# Tuning a minibinder against a Lactobacillus crispatus SLAP domain-containing protein

The target, a SLAP domain-containing protein from Lactobacillus crispatus: MINGSEETTTVSTQDNTTTEILLTHNAYVYDSEANPIYQNDNKLVLKAGDTIKPLDNGKKYSIKGKLFYKVAKNQFVKVANTVSYYKLAHNSFVYNKHGKAVKKNGKRILLKKNKHISLHSDKVVKIKGKKFYQLKDGSFIKARNVKRIG

The starting design, an 85-residue minibinder: DLELIKKYIKDQLEEFRHAMRQLDEDFEEEAKEAGMSAGEIESKRITKKEMAESESEISEAVLKGEDPEVVQMELINKFLERRAQ

The site lies mostly in the target's loops, with K130 and K142 on strands and R144 and N145 in a helical stretch. Lysines and arginines accompany H90, F93, Y95 and L110, and the binder meets them with helices 1 and 4. All structures and outcomes here are computed; none comes from an experiment.

## E25F/E69I

The binder's E25, on helix 1, forms a salt bridge with the target's R144, and E69, on helix 4, forms one with K112. Making both hydrophobic is predicted to weaken binding. The variant cannot be placed reliably, perhaps because neither replacement can pair with a positive charge.

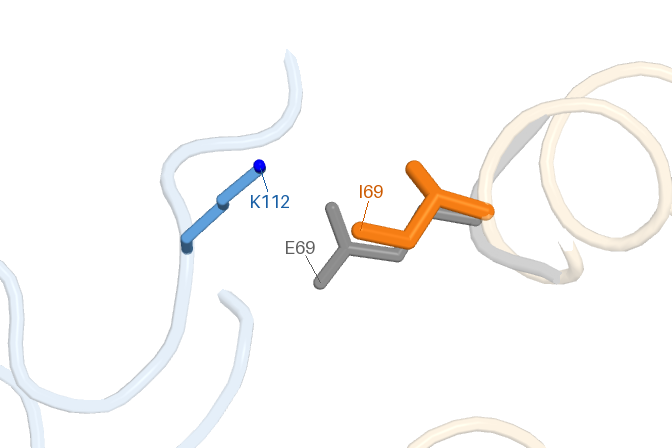
E69I near K112, overlaid on the earlier pose, with the old side chain gray, the new one orange and target residues blue. Dashes in these pictures mark polar contacts in a single prediction; the discussion ignores those that don't recur across predictions.

## Q22R/E69S

Q22, on helix 1, rests against the target's F93 and hydrogen-bonds to N145, while E69 pairs with K112. This variant comes out behind in the prediction, and its pose is uncertain. Arginine may be repelled by the target's R144, and serine gives up a salt bridge.

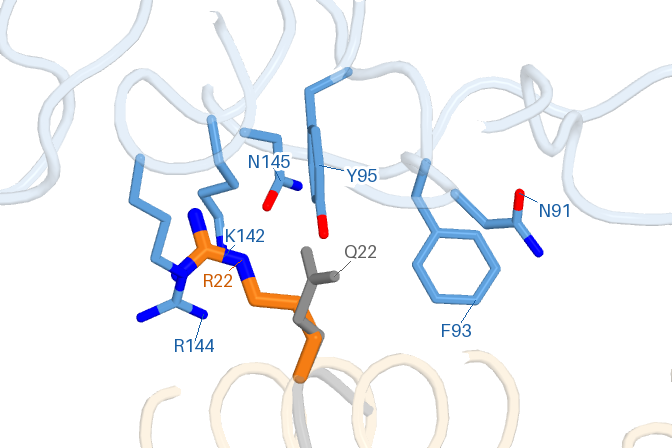
Q22R near F93, R144 and N145, overlaid on the earlier pose.

## E69K/M73L

Both mutations fall on helix 4, where E69 meets the target's K112 and M73 lies against L110. Predicted affinity is lower, with no dependable pose. Lysine facing lysine is the obvious suspect, though M73L may contribute.

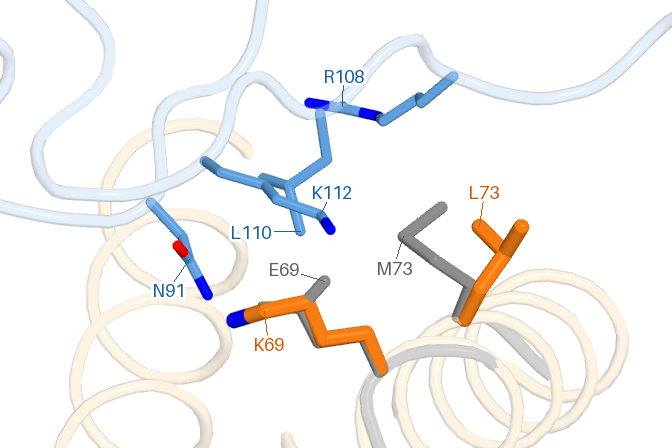
E69K/M73L near K112 and L110, overlaid on the earlier pose.

## E29R

E29, further along helix 1, forms a salt bridge with the target's K130. Arginine here makes a poorer predicted binder. Its placement is unclear, but the mutation plausibly turns attraction into repulsion.

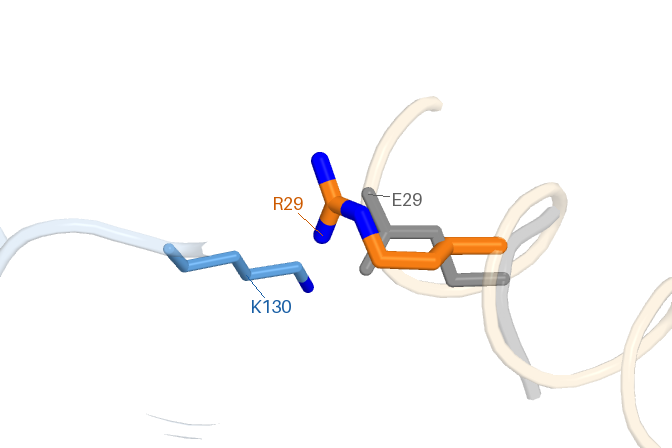
E29R beside K130, overlaid on the earlier pose.

## Q22E/E69D

Q22 touches the target's F93 and N145, and E69 pairs with K112. One gains a negative charge while the other shortens. Predicted affinity is much higher, and this variant becomes the running best.

E22 keeps the N145 hydrogen bond and trades F93 contact for a salt bridge with R144, while D69 still pairs with K112. The added charge pair is the likelier cause, although neither mutation is tried alone.

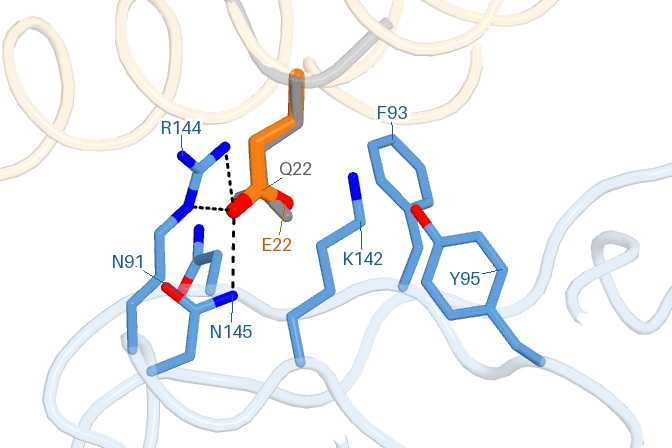
Q22E among F93, R144 and N145.

## D26H

D26, on helix 1, hydrogen-bonds to the target's Y95 and forms salt bridges with R108, K130 and K142. Histidine is predicted to weaken binding greatly.

H26 leans on Y95 and hydrogen-bonds to the backbone of G99, but its salt bridges are gone, as is the one from the binder's E22 to R144. New contacts elsewhere, including E33 with the target's K128, apparently cannot replace an acid amid so many positive charges.

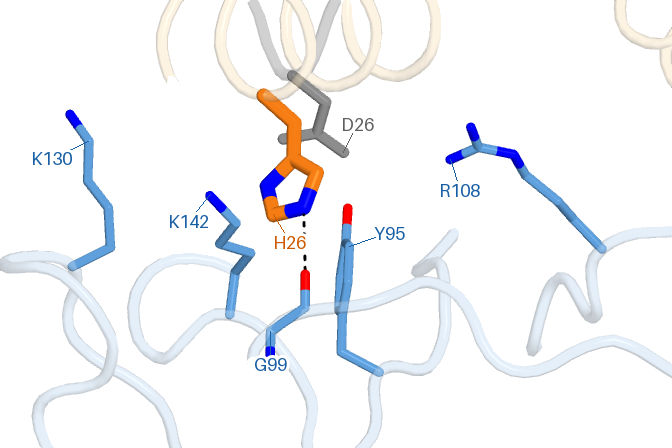
D26H with Y95, G99, R108, K130 and K142.

## E15Y

E15, on helix 1, hydrogen-bonds to the target's H90 and the backbone of N91, and pairs with K113. With tyrosine, the variant falls far behind in the prediction and has no trustworthy pose. A bulky, neutral ring probably cannot reproduce that polar network.

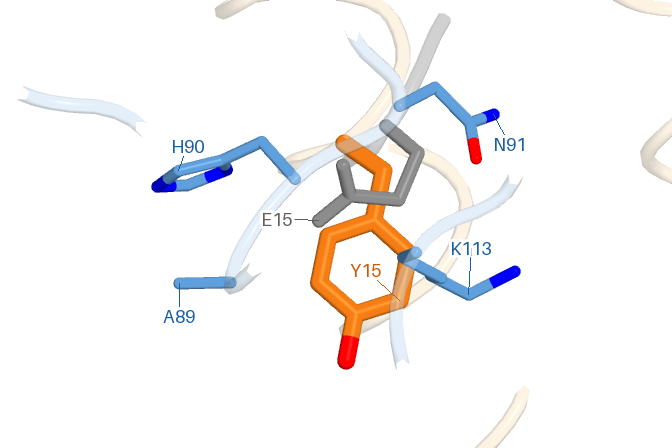
E15Y near H90, N91 and K113.

## E29T

This mutation puts a small, neutral side chain where E29 pairs with the target's K130. It is predicted to strengthen binding and joins the running best.

T29 hydrogen-bonds to K130. The contacts do not explain why that beats a salt bridge, but together with E29R the result suggests that this position can do without negative charge and dislikes positive charge.

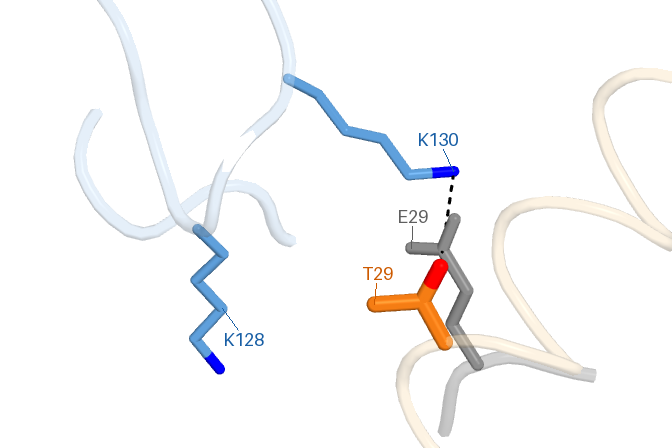
E29T beside K128 and K130.

## N77L

N77, on helix 4, only grazes the target's K107. Leucine leaves predicted affinity essentially unchanged and is not kept. It makes the same faint contact, suggesting that little depends on it. Elsewhere, the target's R108 loses contact with M73 and sits near the binder's like-charged R83.

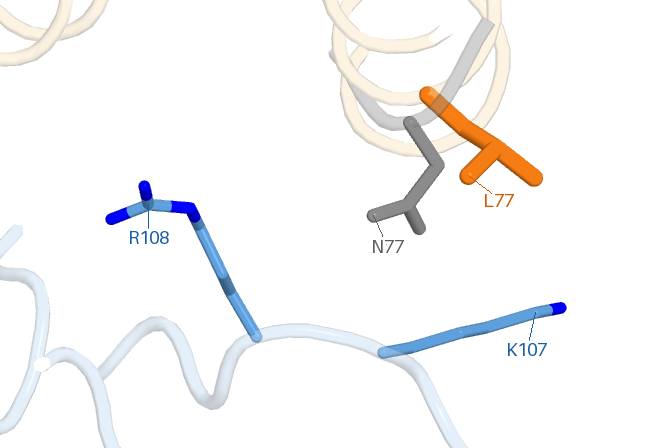
N77L near K107 and R108.

## E25R/L80F

E25 pairs with the target's R144 and has a backbone hydrogen bond with K130, while L80, on helix 4, brushes R108. The result is a much poorer predicted binder whose pose is unresolved. Reversing the charge opposite R144 could explain it, but the phenylalanine may share the blame.

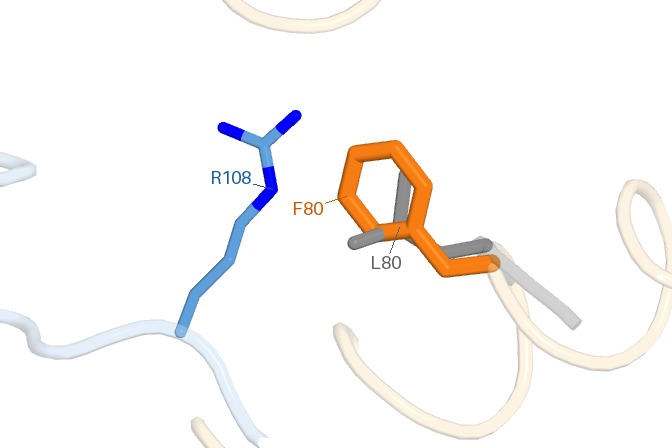
L80F near R108, overlaid on the earlier pose.

## E30R/L80F

Here L80F, at the light contact with the target's R108, accompanies a change to E30, which links helix 1 to K100 through a salt bridge. Predicted affinity is far lower, and no reliable pose emerges. Repulsion from K100 is plausible, though L80F again clouds the reading.

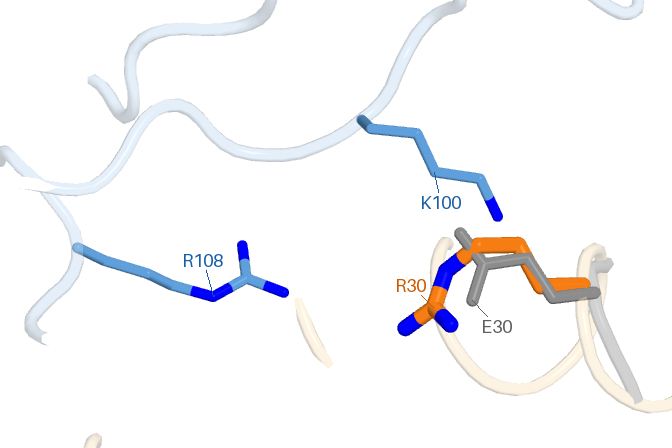
E30R near K100 and R108, overlaid on the earlier pose.

## E15D/D26L

E15 engages the target's H90, N91 and K113, while D26 engages Y95, K130 and K142. The pair of mutations is predicted to weaken binding sharply, leaving the pose in doubt. Aspartate may be too short at 15, but losing the acid at 26 could suffice, judging by D26H.

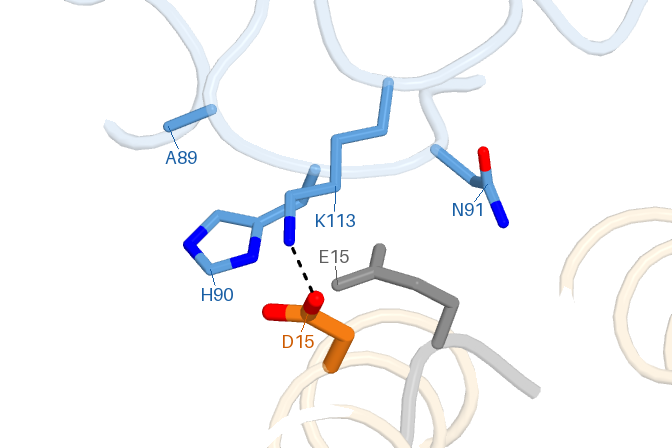
E15D near H90, N91 and K113.

## E15R/E22D

E15 pairs with the target's K113, and E22 reaches R144 and N145. Reversing the first charge and shortening the second side chain puts the variant far behind in the prediction. Without a credible pose, repulsion at 15 and lost reach at 22 both remain possible.

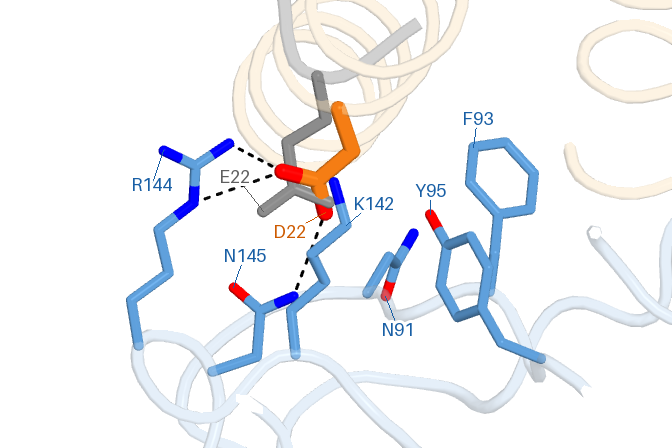
E22D near K142, R144 and N145.

## E22K/D69E

E22 bonds with the target's R144 and N145, and D69, paired with K112, returns to its original glutamate. Predicted affinity is much lower, and the binder's position is uncertain. Since E69 also pairs with K112 in the starting design, lysine beside R144 seems the greater problem.

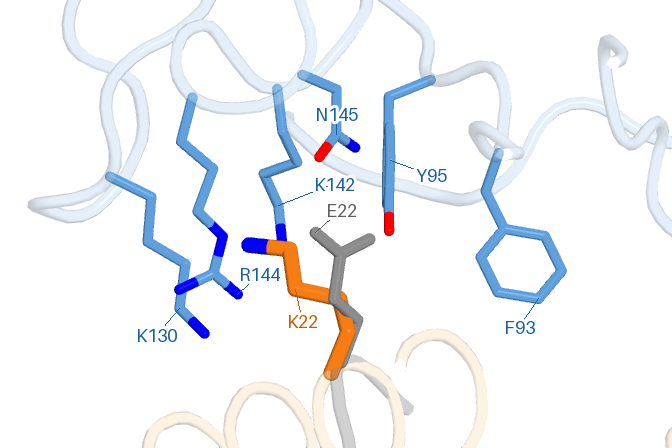
E22K near K142, R144 and N145, overlaid on the earlier pose.

## L23V/L80M

L23, on helix 1, lies against the target's F93 and R108, which L80 just skims. The variant comes out about level in the prediction, so the running best stands.

V23 keeps only F93, while M80 settles against R108. The binder's E22, D26 and E33 also gain contacts, so small gains and losses may cancel.

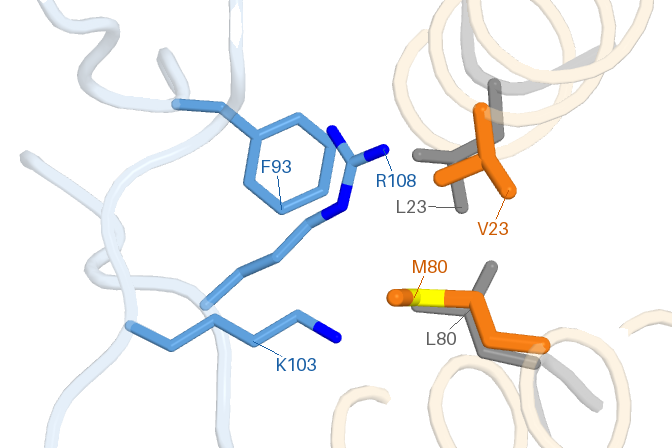
L23V/L80M with F93, K103 and R108.

## Q72L/L80E

On helix 4, Q72 makes slight contact with the target's N91, as L80 does with R108. This variant is a better predicted binder, and both mutations are carried forward.

E80 forms salt bridges with K103 and R108, whereas L72 only brushes N91 and L110. Elsewhere, the target's R108 pairs with D26, and F93 gains E22 but loses L23. The new acid looks like the main contributor, though it is not isolated.

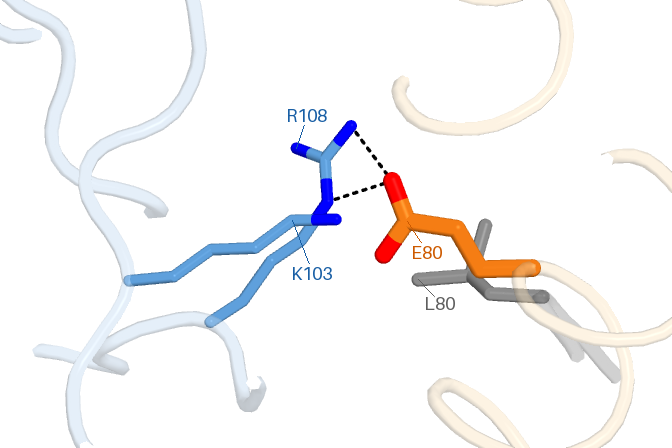
L80E with K103 and R108.

## N77H/E80F

N77 rests on the target's K107, and E80 pairs with K103 and R108. Making both aromatic lowers predicted affinity. H77 keeps the K107 contact, but F80 merely lies against K103, and the binder's M73 loses R108. The missing salt bridges are the likely cost.

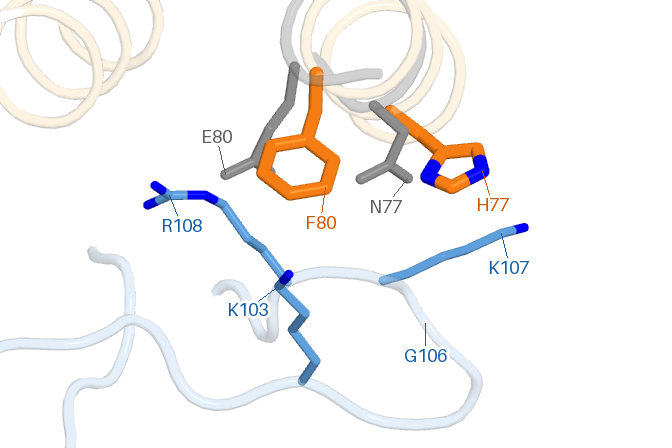
N77H/E80F near K103, K107 and R108.

## L72I/E80F

L72 lightly touches the target's N91 and L110, and E80 again starts out paired with K103 and R108. The variant comes out behind in the prediction.

I72 makes no consistent target contact, and the binder's M73 again loses R108. F80 touches both K103 and R108 without offsetting their charge. Both E80F variants fare worse, which supports a role for the acid.

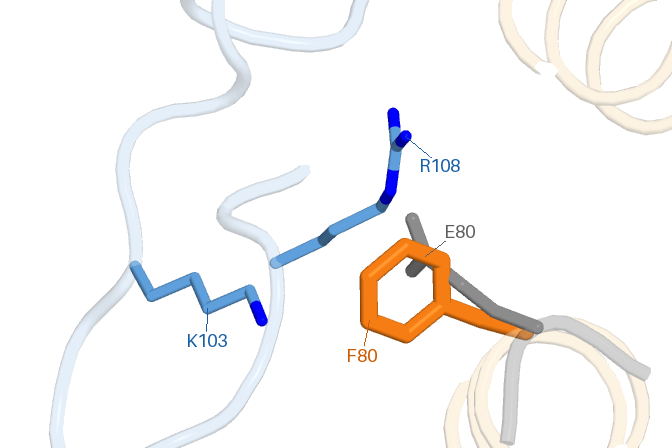
E80F with K103 and R108.

## The overall best design

The best design carries Q22E/E29T/E69D/Q72L/L80E. Its predicted affinity is far higher than that of the start, and its interface is modelled with confidence.

Final sequence: DLELIKKYIKDQLEEFRHAMRELDEDFETEAKEAGMSAGEIESKRITKKEMAESESEISEAVLKGEDPDVVLMELINKFEERRAQ

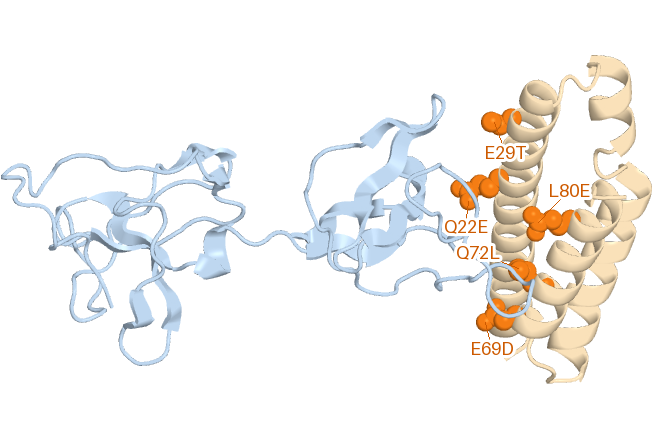
The final complex, with the target pale blue, the binder pale orange and the mutated side chains as orange spheres.

## What this target wants from a binder

The predictions favor acids placed against the target's lysines and arginines. On binder helix 1, single mutations give the clearest support to E15, facing H90, N91 and K113, and D26, amid Y95, R108, K130 and K142. Paired mutations point to glutamate at 22 and 25 for R144, and at 30 for K100. On helix 4, they favor an acid at 69 for K112 and glutamate at 80 for K103 and R108.

Not every position needs a charge: the predictions prefer a small, polar threonine at 29 and tolerate leucine at 77. The binder's A19, L23, M73 and I76 supply nonpolar contact around the target's F93, R108 and L110, though their ideal sizes remain open.

Avoid adding lysine or arginine to this face of the binder, or replacing its paired acids with aromatic or hydrophobic side chains. Every variant that does either comes out behind in the prediction.